# Reading an antibody interface with CcmK2

The target is the carboxysome shell protein CcmK2 from Synechocystis sp.: SIAVGMIETRGFPAVVEAADSMVKAARVTLVGYEKIGSGRVTVIVRGDVSEVQASVSAGIEAANRVNGGEVLSTHIIARPHENLEYVLPIRYTEEVEQFRTY

The starting antibody Fv, with heavy (HC) and light (LC) chains each numbered sequentially, is: VH: EVQLVESGGGLVQPGRSLRLSCTASGFTSFYSVDSWVRQAPGKGLEWVAEIDNGIKGPHTEYAESVKGRFTISRDDSKSIVYLQMNSLRTEDTALYYCTRLSKLIDESEDFSLLRIGVWGKGTTVTVSS VL: DIQMTQSPSSVSASVGDRVTITCRASQSVDDELNWYQQKPGKAPKLLIYAADKLQSGVPSRFSGSGSGTDFTLTISSLQPEDFASYFCQQYKSYPYTFGGGTKVEME

Modelled complex:
Amino acid sequence: SIAVGMIETRGFPAVVEAADSMVKAARVTLVGYEKIGSGRVTVIVRGDVSEVQASVSAGIEAANRVNGGEVLSTHIIARPHENLEYVLPIRYTEEVEQFRTY
Amino acid sequence: EVQLVESGGGLVQPGRSLRLSCTASGFTSFYSVDSWVRQAPGKGLEWVAEIDNGIKGPHTEYAESVKGRFTISRDDSKSIVYLQMNSLRTEDTALYYCTRLSKLIDESEDFSLLRIGVWGKGTTVTVSS
Amino acid sequence: DIQMTQSPSSVSASVGDRVTITCRASQSVDDELNWYQQKPGKAPKLLIYAADKLQSGVPSRFSGSGSGTDFTLTISSLQPEDFASYFCQQYKSYPYTFGGGTKVEME
């Protein structure tokens, strides 16, 4: 499944450093960034959950190296719920059958 | 069908309290900044309060006119945003909108960074004696 | 507080007209400016964010321009559904102030 990693910083310089380190440290895709007001900027990456975890850790370290930068929040959202087998009677796709044999 | 629905407005006397609620439906949200904006009769729009979660707990900000009297809070598990309004004054009379900025609205699509600016229809608060 | 001065307060126009609405900030807000549309009895709808970026699902006849203190919303060819009120909002610094609005009405 595809996990989401987010880092929000105070100031654009810190988020740029975070984004750079995030994509260099792990196999993640940078989705983009969003300025949400009052100097808060968020960067978002996607990838496998373990890659996103490593990416976010690296990004936090990088953002903290920036003088005047501050990490305001982080989120890692894994998607175990993409396996609908737990919720519905099984037999609706071959893809779900494959998960059961592992 | 992304929708925000406000409730809890009404007619109250000065000095009393009300709690407004804002319920989101029609999308899944992983990360959002939620706000209240009000419009007094015959006046422009006024930003009131904002909430977003952070490492050190909820990040909240308030307009000076409501600071100390209003409290914004959020129940992420139910996707509900609250505005507790204490010590109400006649100048708090307004139509109160809730708004949400969300970066994710559907987990089944390719993720993209989108600015989703959704507003509810508002709930009316009237403060008079 | 950053004051947002919006003009004109109203404009009478016909379908097909080019409509231009301006918004001026009392100090620089860089590109952190939204434009909204609101029809009577309806929720406001985001049209433009970051001064010139079109929100998903908004027709291309809407465009935004400007940075710093002077901003413009343009409707290139007015349609019947475009008669509404329009507001700018800065989100550079708290409090996130709004312009006074512009009512676009049928001539």

All structures and binding effects here are predictions, not measurements, and may be mistaken.

## The HC CDR3 loop and its surroundings

What does HC S112->I + HC L113->I + LC K92->D do? It probably ranks lower, so the starting design remains the current lead. HC I112 finds target I77 and L84, but HC 113 leaves target E34 and I44 for V87 as the pose moves. The new hydrophobic contacts may not repay that lost hold on the strands.

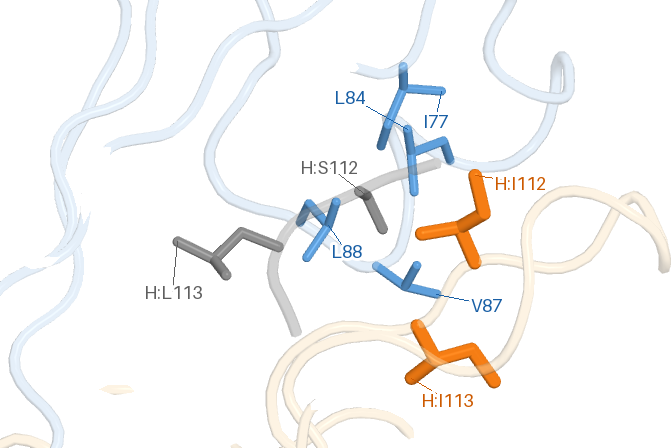
HC L113->I + HC S112->I near target I77, L84 and V87, with old side chains gray, new ones orange and target residues blue. Only one of the repeated predictions is pictured each time, with dashes for its possible hydrogen bonds; the text counts only contacts that most of the models share.

How does HC K56->N + HC S112->I + HC R115->N + LC E32->D fare? It is predicted to weaken binding. No reliable pose emerges, though neutral asparagine cannot keep the salt bridge from HC R115 to target E34, a plausible cost.

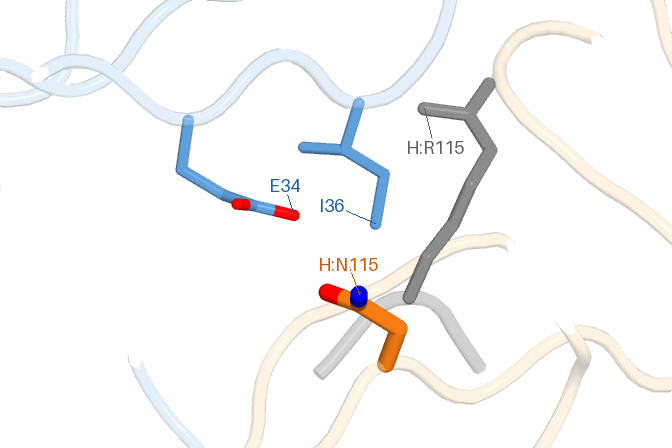
HC R115->N beside target E34 and I36.

What about HC F30->Q + HC D52->Y + HC L104->M + HC E107->N? A loss is predicted, with some doubt. HC Y52 reaches target R10, R40 and L72, and HC N107 hydrogen-bonds to target R79. However, HC E50 loses its salt bridge to target R40, and HC I55 its backbone bond to target L72. The old anchors may matter more.

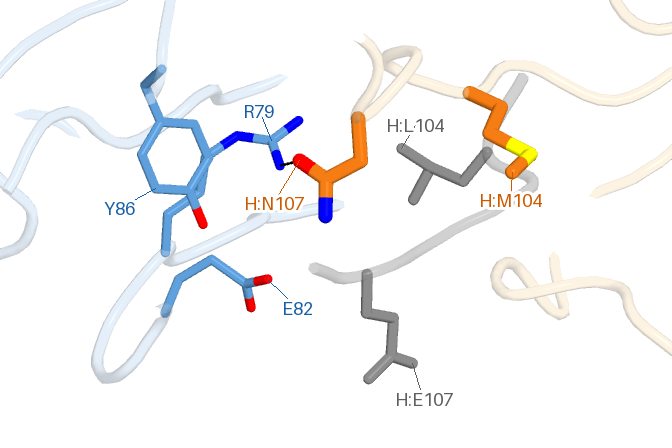
HC E107->N + HC L104->M with target R79, E82 and Y86.

Where does HC D52->M + HC E107->Q + LC K92->L rank? Probably below the current lead. HC M52 rests against target R40, and HC Q107 bonds to the backbone of target P80 and H81, while LC Y96 stops packing against target S38. These mixed changes offer no clear cause.

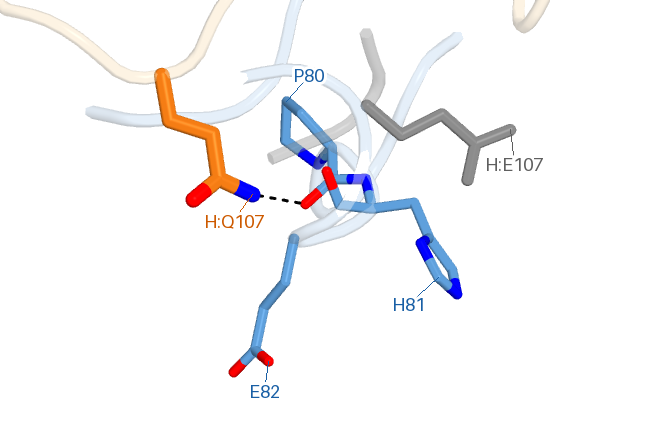
HC E107->Q near target P80, H81 and E82.

## Around target L72, R40 and S38

Does HC N53->D + HC G54->T + HC S112->T + LC K92->D change the ranking? Hardly, and it is not kept. HC T54 meets target L72 and HC T112 meets target R100, perhaps offsetting hydrogen bonds lost from HC K103 to target T42 and from LC Y94 to target R40.

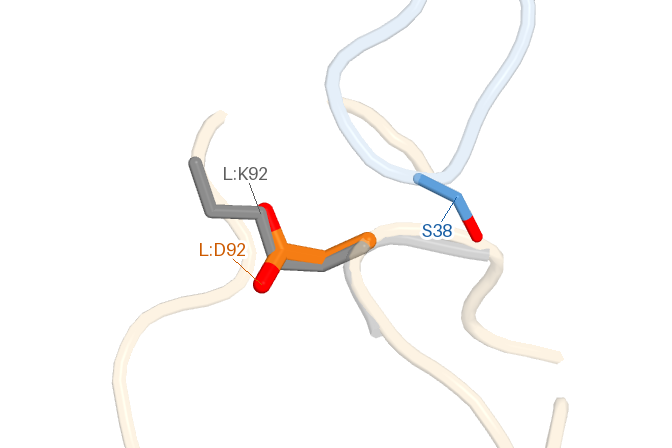
LC K92->D beside target S38.

And HC G54->T alone? This trial also ranks level and is set aside. Threonine lies against target L72, which glycine only grazes, but neighbouring HC I55 loses target S73. An added contact need not be a net gain.

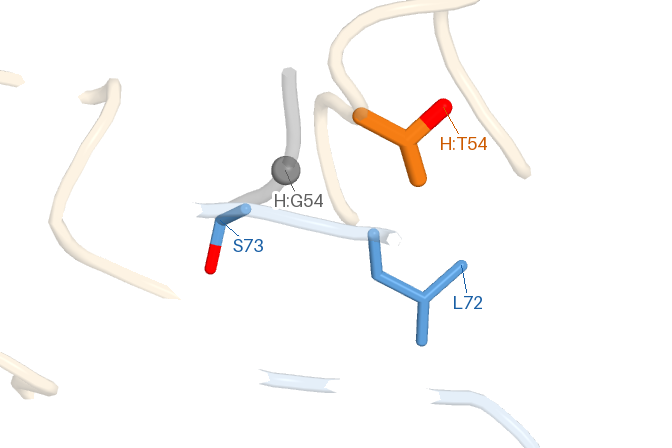
HC G54->T next to target L72 and S73.

What follows from HC D52->R + HC L104->S + HC D110->G + HC L113->I? A predicted loss, with a pose too uncertain to read. Arginine at HC 52 would bring positive charge near target R40, so repulsion is one possible contributor.

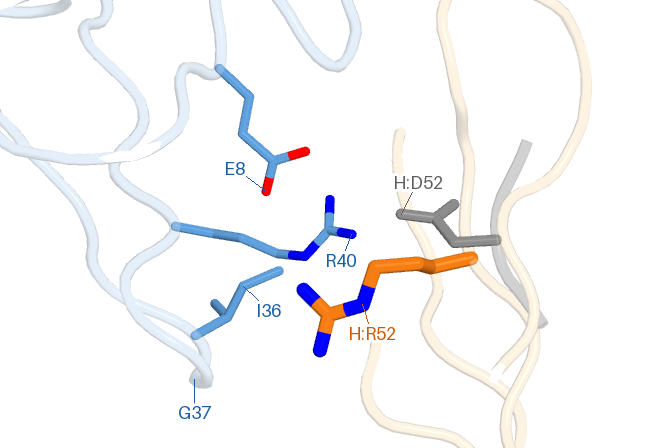
HC D52->R with target E8, I36, G37 and R40.

How does HC K103->T + HC E107->D + LC Y96->L compare? It ranks far lower and has no dependable structure. In the current lead, HC K103 touches target I36 and T42, while LC Y96 covers target G37 and hydrogen-bonds to S38. Leucine lacks tyrosine's ring and hydroxyl, which may matter, but that mutation is not tested alone.

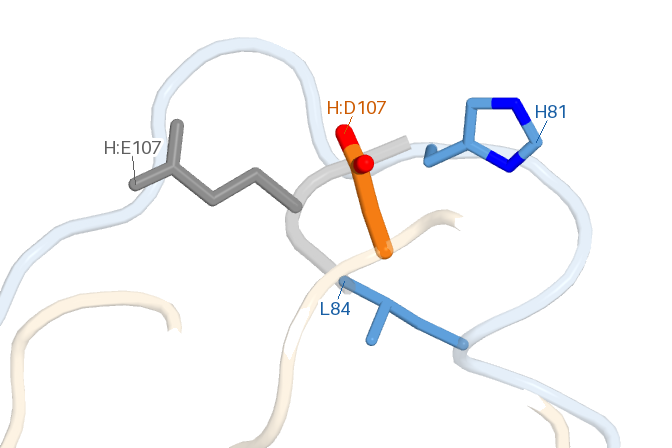
HC E107->D near target H81 and L84.

What happens with HC Y31->N + HC I55->F + HC H59->L? Predicted binding weakens, and the binder's placement is unresolved. Shorter asparagine may miss the bond HC Y31 makes to target E8, and phenylalanine may fit poorly where HC I55 lies along target V71, L72 and S73.

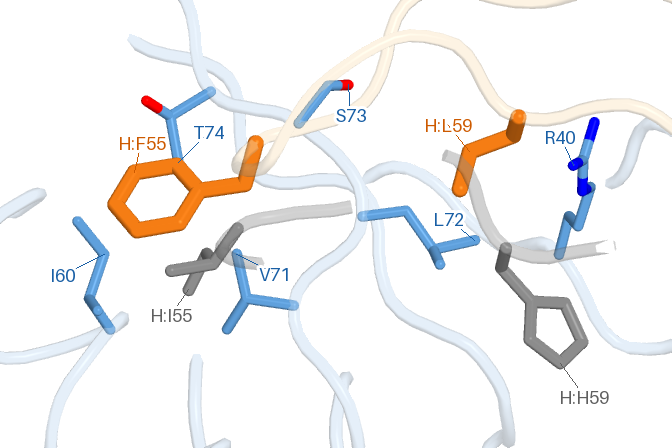
HC I55->F + HC H59->L among target R40, V71, L72 and S73.

What does HC N53->D do by itself? It brings a predicted gain and becomes the current lead. Asparagine only brushes target S73, aspartate only brushes target L72 and S73, and LC Y94 loses its bond to target R40. These contacts do not explain the gain.

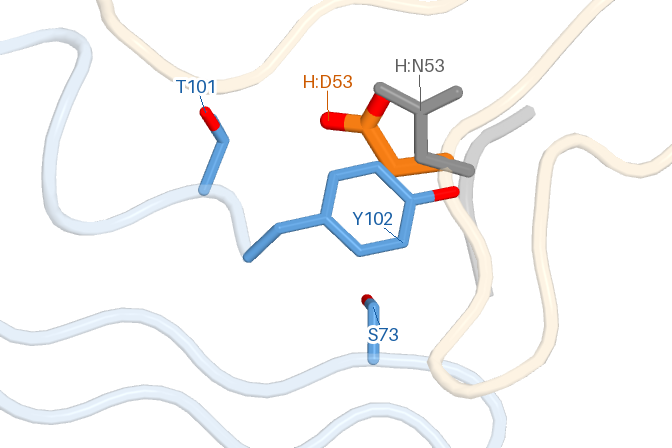
HC N53->D with target S73, T101 and Y102.

## The face of the target's sheet

How about HC F30->W + HC D52->S + HC D53->N + LC K92->D? It ranks below the new lead. The ring at HC 30 moves from target H75 and I77 to M6 and H75, and HC 52 swaps its salt bridge with target R40 for a hydrogen bond. HC K103 also leaves target I36. Undoing the previous mutation may contribute to the drop.

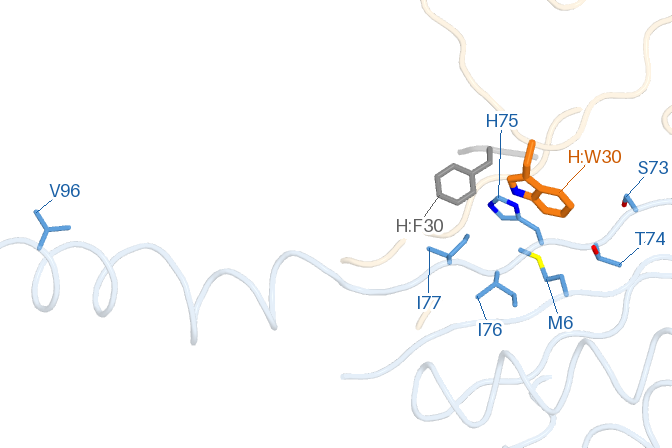
HC F30->W near target M6, H75 and I77.

And HC F30->W + HC D52->S + HC K103->L + HC L113->I? This is predicted to strengthen binding greatly, and all four mutations join the current lead. HC W30 spans target M6, H75 and I77. HC S52 hydrogen-bonds to target R40 without placing a negative charge beside target E8. HC L103 gives up lysine's bond to target T42 and lies against E34 and I36, while HC I113 keeps target I44 and extends over V31, G32 and Y33.

Better hydrophobic coverage of the sheet is a reasonable inference. No single mutation earns the credit, and all but HC K103->L also occur in lower-ranked combinations.

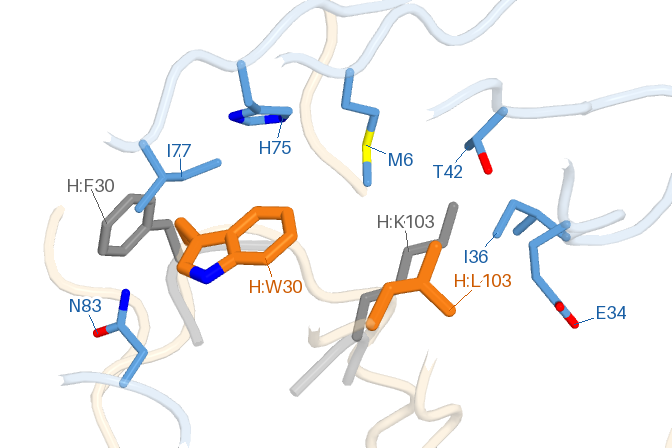
HC F30->W + HC K103->L with target M6, E34, I36, H75 and I77.

What comes of HC G54->T + HC L104->S + HC I113->V + LC E32->D? Predicted binding is about unchanged, and the lead stays. Smaller HC V113 retains only target I44, and HC S104 loses target V87. HC T54 on target L72 and a salt bridge from LC D32 to target K35 may compensate.

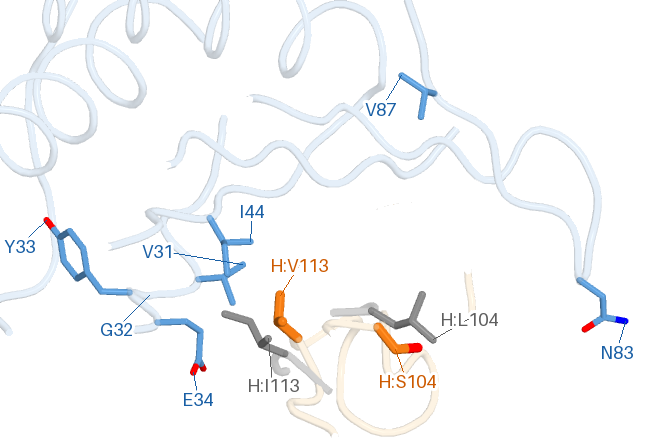
HC I113->V + HC L104->S near target V31, I44 and V87.

## The loops around the sheet

Where does HC D53->N + HC S112->I + LC K92->D land? It ranks lower. HC 53 loses a backbone hydrogen bond to target R40, and HC I112 finds no stable partner where serine skims target V31. An uncovered hydrophobic side chain could be a cost here, though HC I112 also appears in a probable loss when it does make contact.

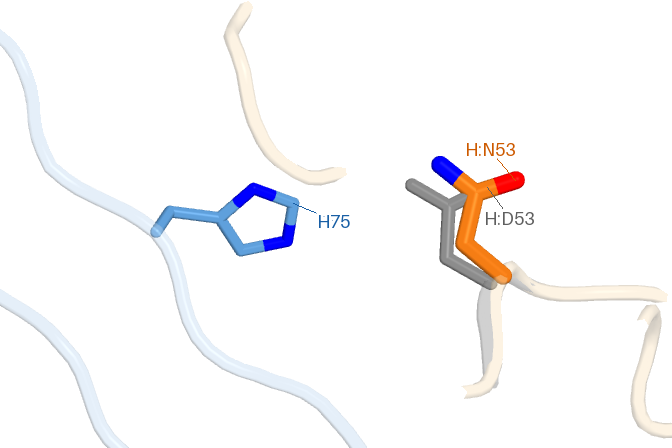
HC D53->N beside target H75.

Does LC K92->D matter alone? It ranks about the same and is not adopted. Its bond to target S38 runs from backbone to backbone, which presumably explains why lysine, aspartate and leucine all preserve it.

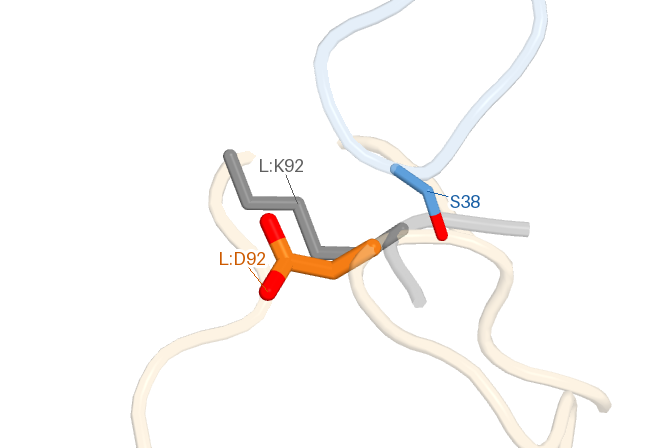
LC K92->D with target S38.

What is the effect of HC S52->D + HC L103->Y + HC D106->I + HC I113->Y? The prediction is a loss. Both tyrosines touch the sheet broadly and HC 106 trades target L84 for R46 and V96, but HC W30 leaves target M6 and H75. HC D52 regains the salt bridge to target R40 along with the like charge near E8. The larger rings may push the binder out of its fit.

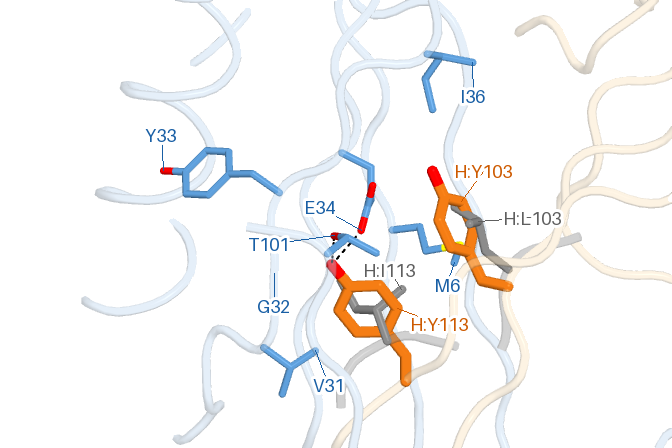
HC I113->Y + HC L103->Y among target M6, V31, E34, I36 and T101.

How does HC D53->N + HC G54->T + LC K92->D turn out? It ranks slightly higher and becomes the current lead. HC N53 exchanges the backbone bond to target R40 for contact with Y102, and HC T54 settles against target L72. Salt bridges form from HC K56 to target E70 and from LC D30 to target K35. HC G54->T and LC K92->D are each neutral alone in earlier trials, so the small gain seems to depend on context.

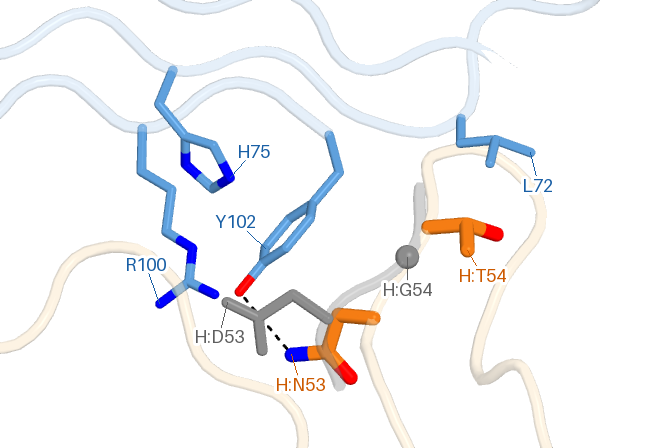
HC D53->N + HC G54->T near target L72, H75, R100 and Y102.

## What CcmK2 wants from a binder

The best design ranks far above the start and carries HC F30->W + HC D52->S + HC G54->T + HC K103->L + HC L113->I + LC K92->D: VH: EVQLVESGGGLVQPGRSLRLSCTASGFTSWYSVDSWVRQAPGKGLEWVAEISNTIKGPHTEYAESVKGRFTISRDDSKSIVYLQMNSLRTEDTALYYCTRLSLLIDESEDFSILRIGVWGKGTTVTVSS VL: DIQMTQSPSSVSASVGDRVTITCRASQSVDDELNWYQQKPGKAPKLLIYAADKLQSGVPSRFSGSGSGTDFTLTISSLQPEDFASYFCQQYDSYPYTFGGGTKVEME

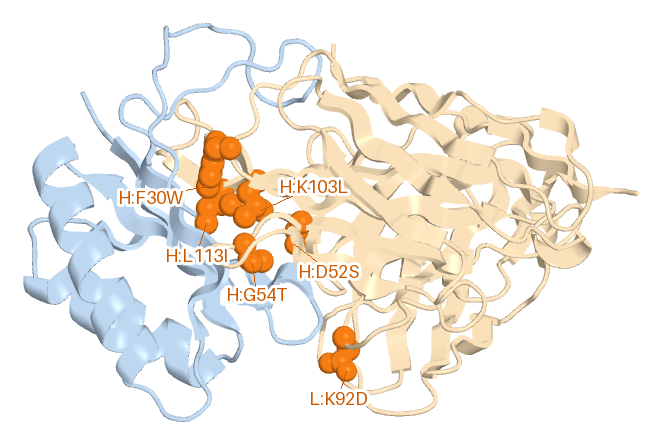
The final complex, with the target pale blue, the binder pale orange and side chains that differ from the start as orange spheres.

The predictions favor well-fitted hydrophobic coverage of the target's sheet: an aromatic HC W30 over target M6, H75 and I77, together with medium aliphatic side chains at HC 101, 103 and 113 around target V31, E34, I36 and I44. Along the edge, HC T54 and HC I55 suit target L72.

They also favor keeping the polar partners: HC Y31 for target E8, acidic HC E50 and small, neutral HC S52 for target R40, HC K56 for target E70, and LC D30 and LC D31 for target K35. Tyrosines at LC 91, 94 and 96 hold the turn at target S38, whereas LC 92 works through its backbone and accepts either charge.

Combinations rank lower when they put arginine at HC 52, isoleucine at HC 112 or bulky rings at HC 55, 103 and 113, or when they remove HC Y31, HC R115 or LC Y96. The predictions argue for avoiding these changes, although each is tested only alongside other mutations.